Client: How does an antibody grip a site that mixes lysines and arginines, a small nonpolar patch and an acidic tail? My target is an RNA-binding S4 domain-containing protein from Bacteroidota.

Target sequence: MDKLRVDKWLWSVRIFKTRTLATNNCKKGNIKINGEKAKASANISVGDEIGVHKNGFNLVFKVQKLIAKRVGAPLAVECYEDHTSEEELNKFNDWFIGKARPEIREKGAGRPTKKERRTLEDFKDGFID

Starting antibody Fv: VH: EVQLVQSGAEVKKPGSSVKVSCKASGGTFSLYEVSWVRQAPGQGLEWMGVILASAGLKNYAQKFQGRVTITADESTSTAYMELSSLRSEDTAVYYCARTSEEEEDYFFEYWGQGTLVTVSS VL: NFMLTQPHSVSESPGKTVTISCTRSSGNIGNYFVQWYQQRPGSAPTTVIYEDSKRLSGVPDRFSGSIDSSSNSASLTISGLKTEDEADYYCQSYSIGDKDLVFGGGTKLTVL

The two are predicted to dock like this:
């Protein structure tokens, strides 16, 4: 397999819970391929870097394997490398005293009164890793 | 109908290894994930690892990394789980489980009958 | 990693309704799918609910699954309890970026 739609791959490797969430985040401009905003139907290849903007975080995943079938999380982690900057990861570590790696969820509910409150809610919701 | 038939019960000494087989019939073996799940007496279910033979992918639970090896033989539709350096707490029923036929659905739809491995001195 | 916490046991009379909870220790439970498995004594587990609320074919509609994001928990609800429902029940979920699939500790359901 040489090419695959970015929205299908994001769903297949469980970065998004549902196909619709993956497609909608592409439509919202939250997905980049090698630094450039991508349509849901844009194709990716092994070695591409997929940027995912969610809940105030800029996550980056380097494609290691194209797979068109949704796989379990234990195999999904073998399909990408997490290239998210240490700065982004440290935002969570500084806020969350526990050692768990929370996942980023799709939440567009209202703005916090302060940016710090929004960042707190984003840390509480986690990030994709 | 898909059936998963596992090898028979085994009694092992501490320090040895066990290899449990799981033969699939009635379905396409290599296109589906096969996981191994164990259950110590009176205890809950514990996931050990997974293989997807068609994709050349496998992974192991962190707890068993370094002691477990999961393999598959596509020609015989058989998955294997080998656990080394056995201890008494490895006494358990070991299950294989295969994922759903539906591409979009993910759950363990088919389970083997279980293989009791008893580790005693 | 995270944990899924279930009550050790629940009991209820035939014909009544029971709810088995499954609380996730970290990460928003609504971001991941939850499965529910039933295990009768001496038998392999079987699936009753997958993807939070979908019943496996052949599972009676008196079994239902739900998610409560405010308590960060999943629930298996069994209405019209029958003695044949007496079993152990396990929830199961995952995290993105984690190698492990996680089962809850299990709940023994007794129908008295």

Consultant: It has to cover nonpolar surface while giving partners to any polar groups it takes out of water. Every structure and outcome I describe is computed by a prediction model, and none is measured. Numbering runs sequentially along each chain. Binder residues are marked heavy or light, and the rest are the target's.

Client: Predict the consequence of heavy E33D for target engagement.

Consultant: Probably far weaker engagement than the start. Heavy E33, in CDR-H1, hydrogen-bonds to the G72 backbone and rests against L75. Aspartate keeps the charge but may be too short to reach. The variant has no reliable pose, so that remains an inference.

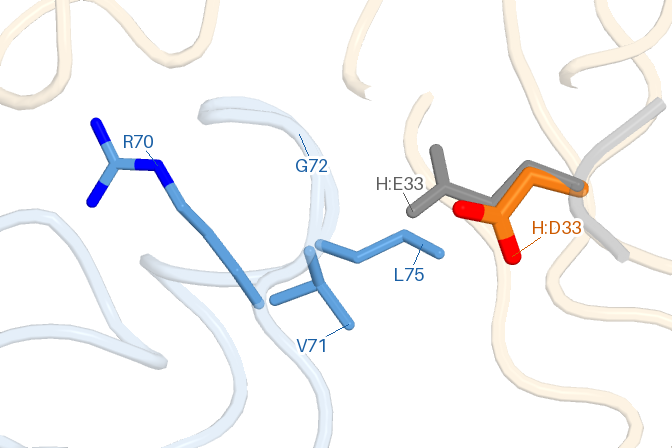
Heavy E33D laid onto the earlier pose near target G72 and L75, with the old side chain gray, the new one orange and target residues blue. Throughout, dashed lines are the polar contacts of just the one model drawn; the text counts only contacts that most of the models share.

Client: Does heavy N59Y + light D98L improve complementarity at the interface?

Consultant: No, predicted binding worsens. Heavy N59, in CDR-H2, hydrogen-bonds to E78 and the P74 backbone, whereas tyrosine only lies against P74. Light D98, in CDR-L3, grazes A73, P74 and V77, and leucine finds no lasting contact. The lost hydrogen bonds are a plausible cause, though neither replacement is isolated.

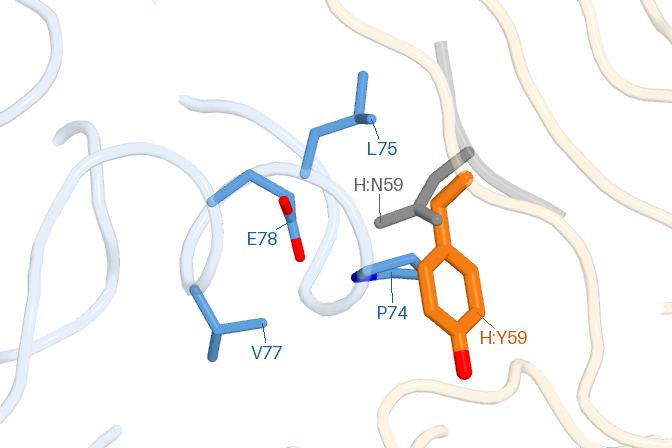
Heavy N59Y beside target P74 and E78.

Client: I'd welcome your opinion on whether heavy E33Y + light Y32D pushes affinity up or down.

Consultant: Far down, in the prediction. Heavy E33 gives up the side chain that bonds to G72, while light Y32, in CDR-L1, has only a faint touch on K17 to lose. Without a dependable pose, this round cannot divide the blame.

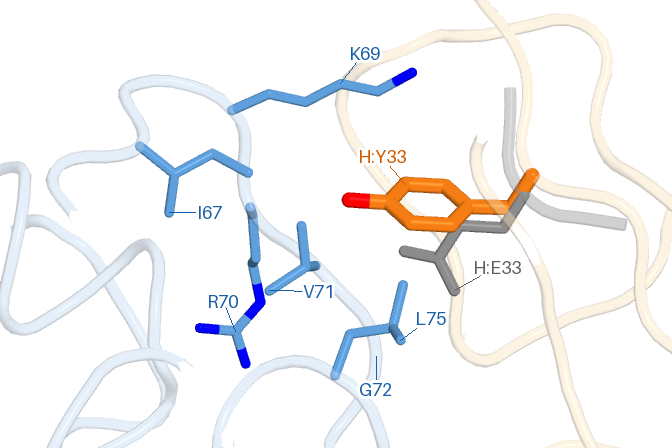
Heavy E33Y laid onto the earlier pose near target V71, G72 and L75.

Client: What would heavy E33P + light Y32D do to engagement?

Consultant: Probably little overall. Heavy P33 keeps the L75 contact without the G72 bond. Light D32 forms salt bridges with R14 and R70 but sits near the similarly charged D125. Backbone bonding to K69 also moves from heavy L31 to CDR-H3. Gains and losses may cancel.

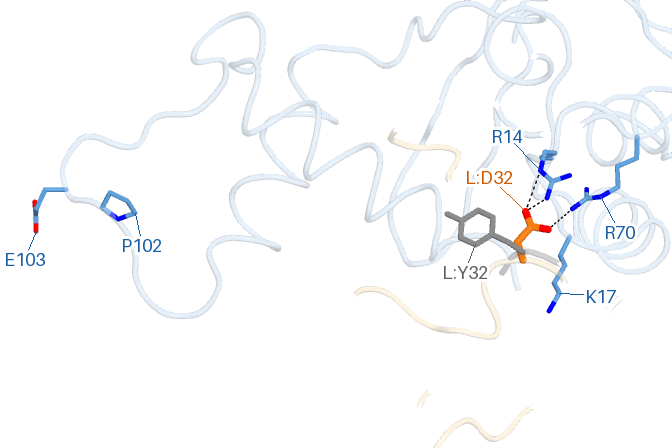
Light Y32D near target R14, K17 and R70.

Client: Does heavy E104Y improve the fit?

Consultant: No, predicted binding is about unchanged. Heavy E104, in CDR-H3, leans on W11, while tyrosine holds no consistent contact. That suggests the W11 contact contributes little.

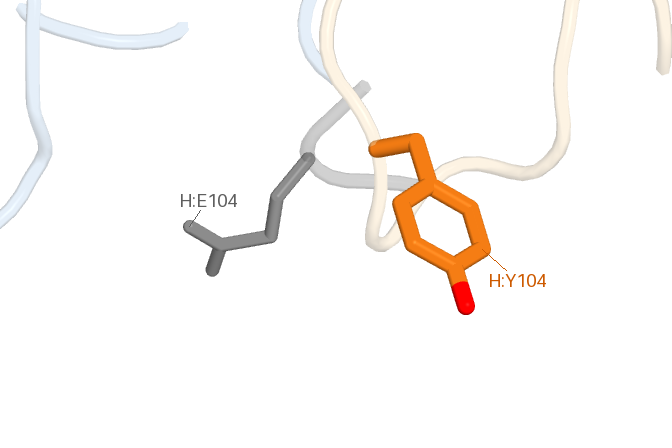
Heavy E104Y, with the old binder laid onto the new pose and no target residue close enough to draw.

Client: Does heavy Y32Q + heavy L57F send affinity up or down?

Consultant: Sharply down, by prediction, so the start remains the running best. Heavy Y32 brushes K69, and heavy L57, in CDR-H2, nestles against K65 and L75. A rigid ring might crowd that space, but no trustworthy pose emerges, and either replacement could be responsible.

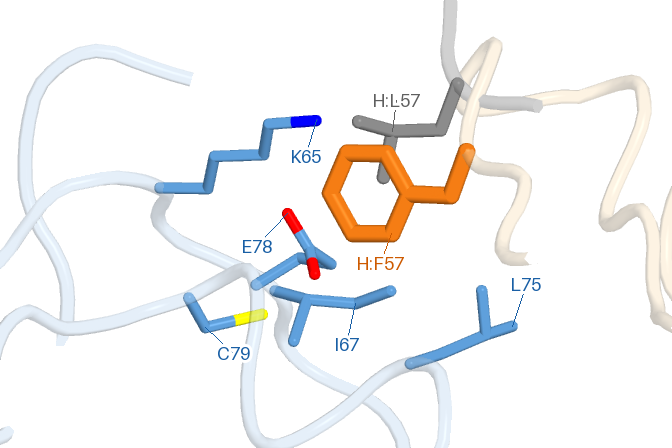
Heavy L57F near target K65, I67 and L75.

Client: Predict the consequence of light Y32D alone.

Consultant: Probably stronger engagement, and it becomes the running best. A glancing contact with K17 gives way to salt bridges with R14 and R70. Placing a carboxylate by these arginines apparently outweighs losing the light Y94 hydrogen bond to R14 and the light L101 contact with P74. It also suggests that proline and tyrosine at heavy 33 carry a cost in the earlier pairs.

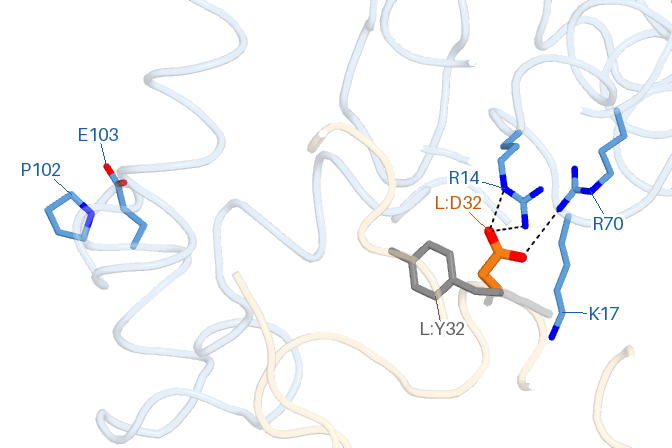
Light Y32D with target R14, K17 and R70.

Client: On that background, does light G97L improve complementarity?

Consultant: Yes, predicted binding improves, and the replacement is carried forward. Light G97, in CDR-L3, only skims V77 and Y80, while leucine lies against E121, perhaps using the nonpolar stem of that glutamate. Elsewhere, heavy Y32 and the backbones of heavy S100 and heavy E102 engage K69, although some heavy-chain packing is lost. Part of the benefit may therefore be indirect.

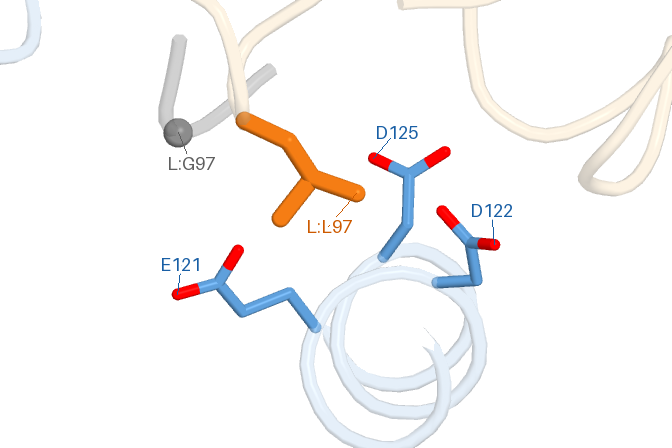
Light G97L near target E121, D122 and D125, with the old binder laid onto the new pose.

Client: Which way does light D32Q + light D98Y push affinity?

Consultant: Down, by a large predicted margin. In the running best, light D32 pairs with R14 and light D98 with R118. Glutamine merely grazes D125 and D129, and tyrosine has no stable partner. Removing both salt bridges probably hurts, but their shares cannot be separated.

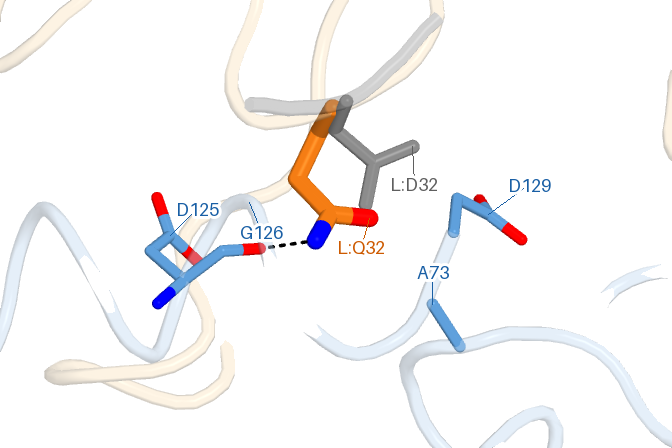
Light D32Q near target D125 and D129, with the old binder laid onto the new pose.

Client: What do you expect for engagement from light I96L + light L97G?

Consultant: Probably weaker engagement. Light I96 touches V77, and leucine there adds contacts with A73 and D125, including a backbone hydrogen bond. Glycine at light 97, however, surrenders the packing against E121, and some heavy-chain contacts with K69 disappear. That fits the earlier benefit of light L97, though light I96L may contribute too.

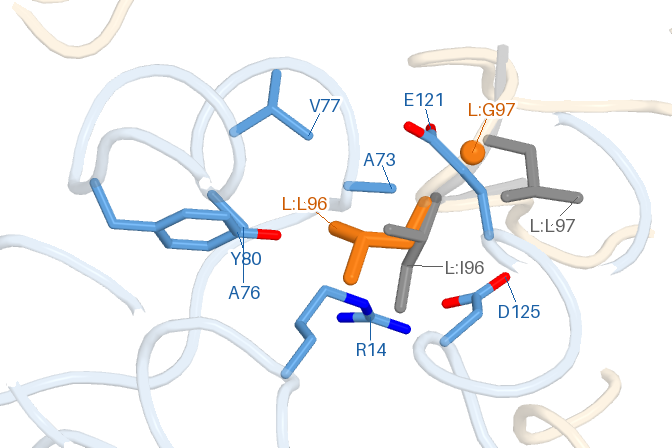
Light I96L + light L97G near target A73, V77, E121 and D125.

Client: Does light G30Q + light I96K make the interface more complementary?

Consultant: No, modelled binding worsens. Light 30, in CDR-L1, keeps its backbone bond to K17. Lysine at light 96 retains V77 and adds a salt bridge with D125 and a bond to the R14 backbone. Those local gains don't explain the result. The cost may lie in stripping water from lysine, or in lost contacts such as heavy Y32 with K69 and heavy L52 with L75.

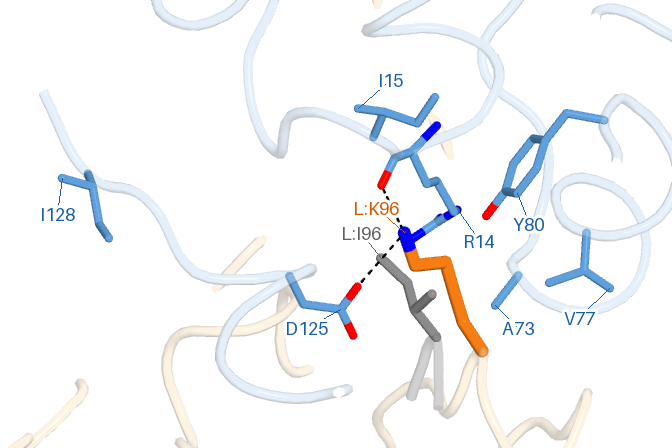
Light I96K near target R14, V77 and D125.

Client: In your opinion, does light Y94R + light D98T raise or lower affinity?

Consultant: It greatly lowers predicted affinity. Light Y94, in CDR-L3, spreads across R14, G72, A73 and P74. Arginine keeps A73 but brings positive charge beside R14, while threonine at light 98 loses the R118 salt bridge. The pose shifts as well. Repulsion and lost attraction could both contribute.

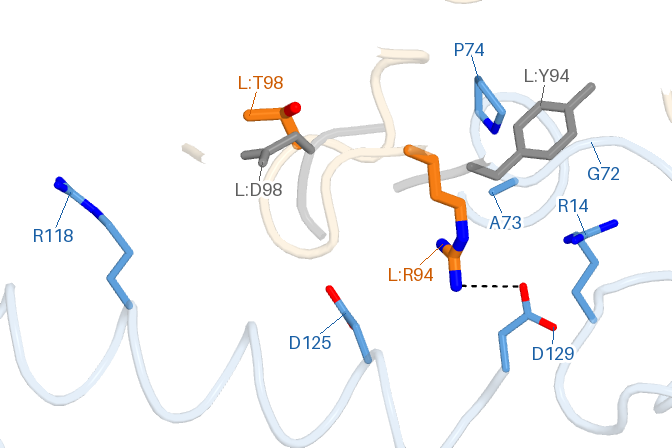
Light Y94R + light D98T near target R14, A73 and R118.

Client: Predict the consequence of heavy L52M + light Y94D.

Consultant: Probably stronger engagement, and both join the running best. In CDR-H2, flexible methionine keeps leucine's contact with L75 and also reaches V71. Light D94 covers less surface than tyrosine, but forms a salt bridge with R14 and a hydrogen bond to the A73 backbone. Light L101 also regains P74. Both replacements look chemically suitable, and neither can take sole credit.

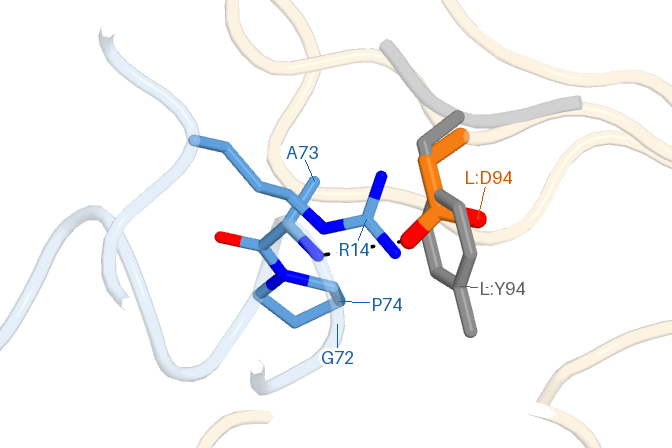
Light Y94D near target R14, G72, A73 and P74.

Client: Does light N31Q improve complementarity?

Consultant: No, computed binding is essentially unchanged, so the running best stands. Light N31, in CDR-L1, loosely borders K17 and the acidic tail. The longer glutamine hydrogen-bonds to D122 and rests against D122 and D125. That bond may simply replace one with water.

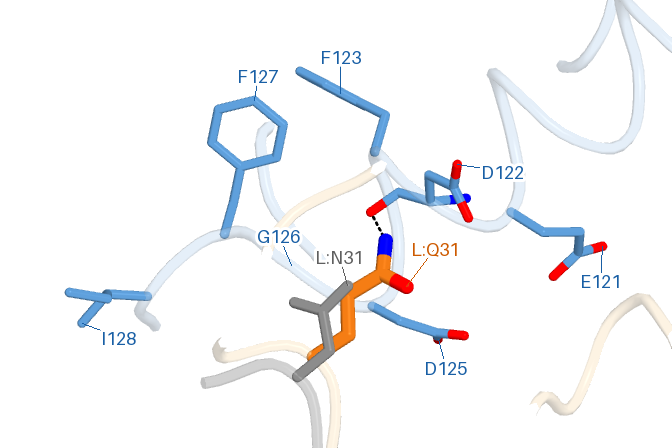
Light N31Q near target D122 and D125.

Client: Which variant ranks highest overall?

Consultant: The one carrying heavy L52M + light Y32D + light Y94D + light G97L. It has a confidently modelled interface and is predicted to bind far better than the start.

Its sequence: VH: EVQLVQSGAEVKKPGSSVKVSCKASGGTFSLYEVSWVRQAPGQGLEWMGVIMASAGLKNYAQKFQGRVTITADESTSTAYMELSSLRSEDTAVYYCARTSEEEEDYFFEYWGQGTLVTVSS VL: NFMLTQPHSVSESPGKTVTISCTRSSGNIGNDFVQWYQQRPGSAPTTVIYEDSKRLSGVPDRFSGSIDSSSNSASLTISGLKTEDEADYYCQSDSILDKDLVFGGGTKLTVL

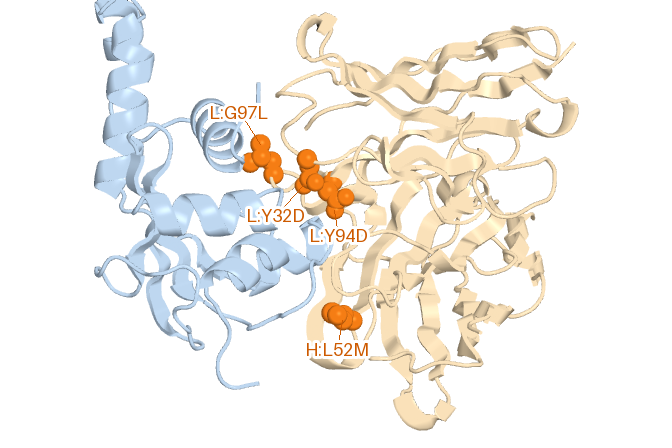
The whole final complex, with the target pale blue, the binder pale orange and the side chains that differ from the start as orange spheres.

Client: So what does this target want from a binder?

Consultant: The predictions favor acidic side chains facing its basic residues: light D32 at R14 and R70, light D94 at R14, and light D52 at K17. Of these, only light D32 shows its benefit as a lone replacement.

They also favor nonpolar cover over V71, P74 and L75, supplied by heavy W47, heavy V50, heavy M52, heavy L57 and light L101, along with leucine over glycine at light 97, beside E121. Around that patch, heavy E33, heavy Y106 and heavy N59 hydrogen-bond to the target's backbone, while the CDR-H3 backbone holds K69.

They disfavor shortening heavy E33 to aspartate or swapping it for tyrosine. On the less certain evidence of paired replacements, avoid aromatic rings at heavy 57 and heavy 59, positive charge at light 94 and light 96, and neutralizing light D32 and light D98. An added contact is worth judging by what the rest of the interface gives up for it.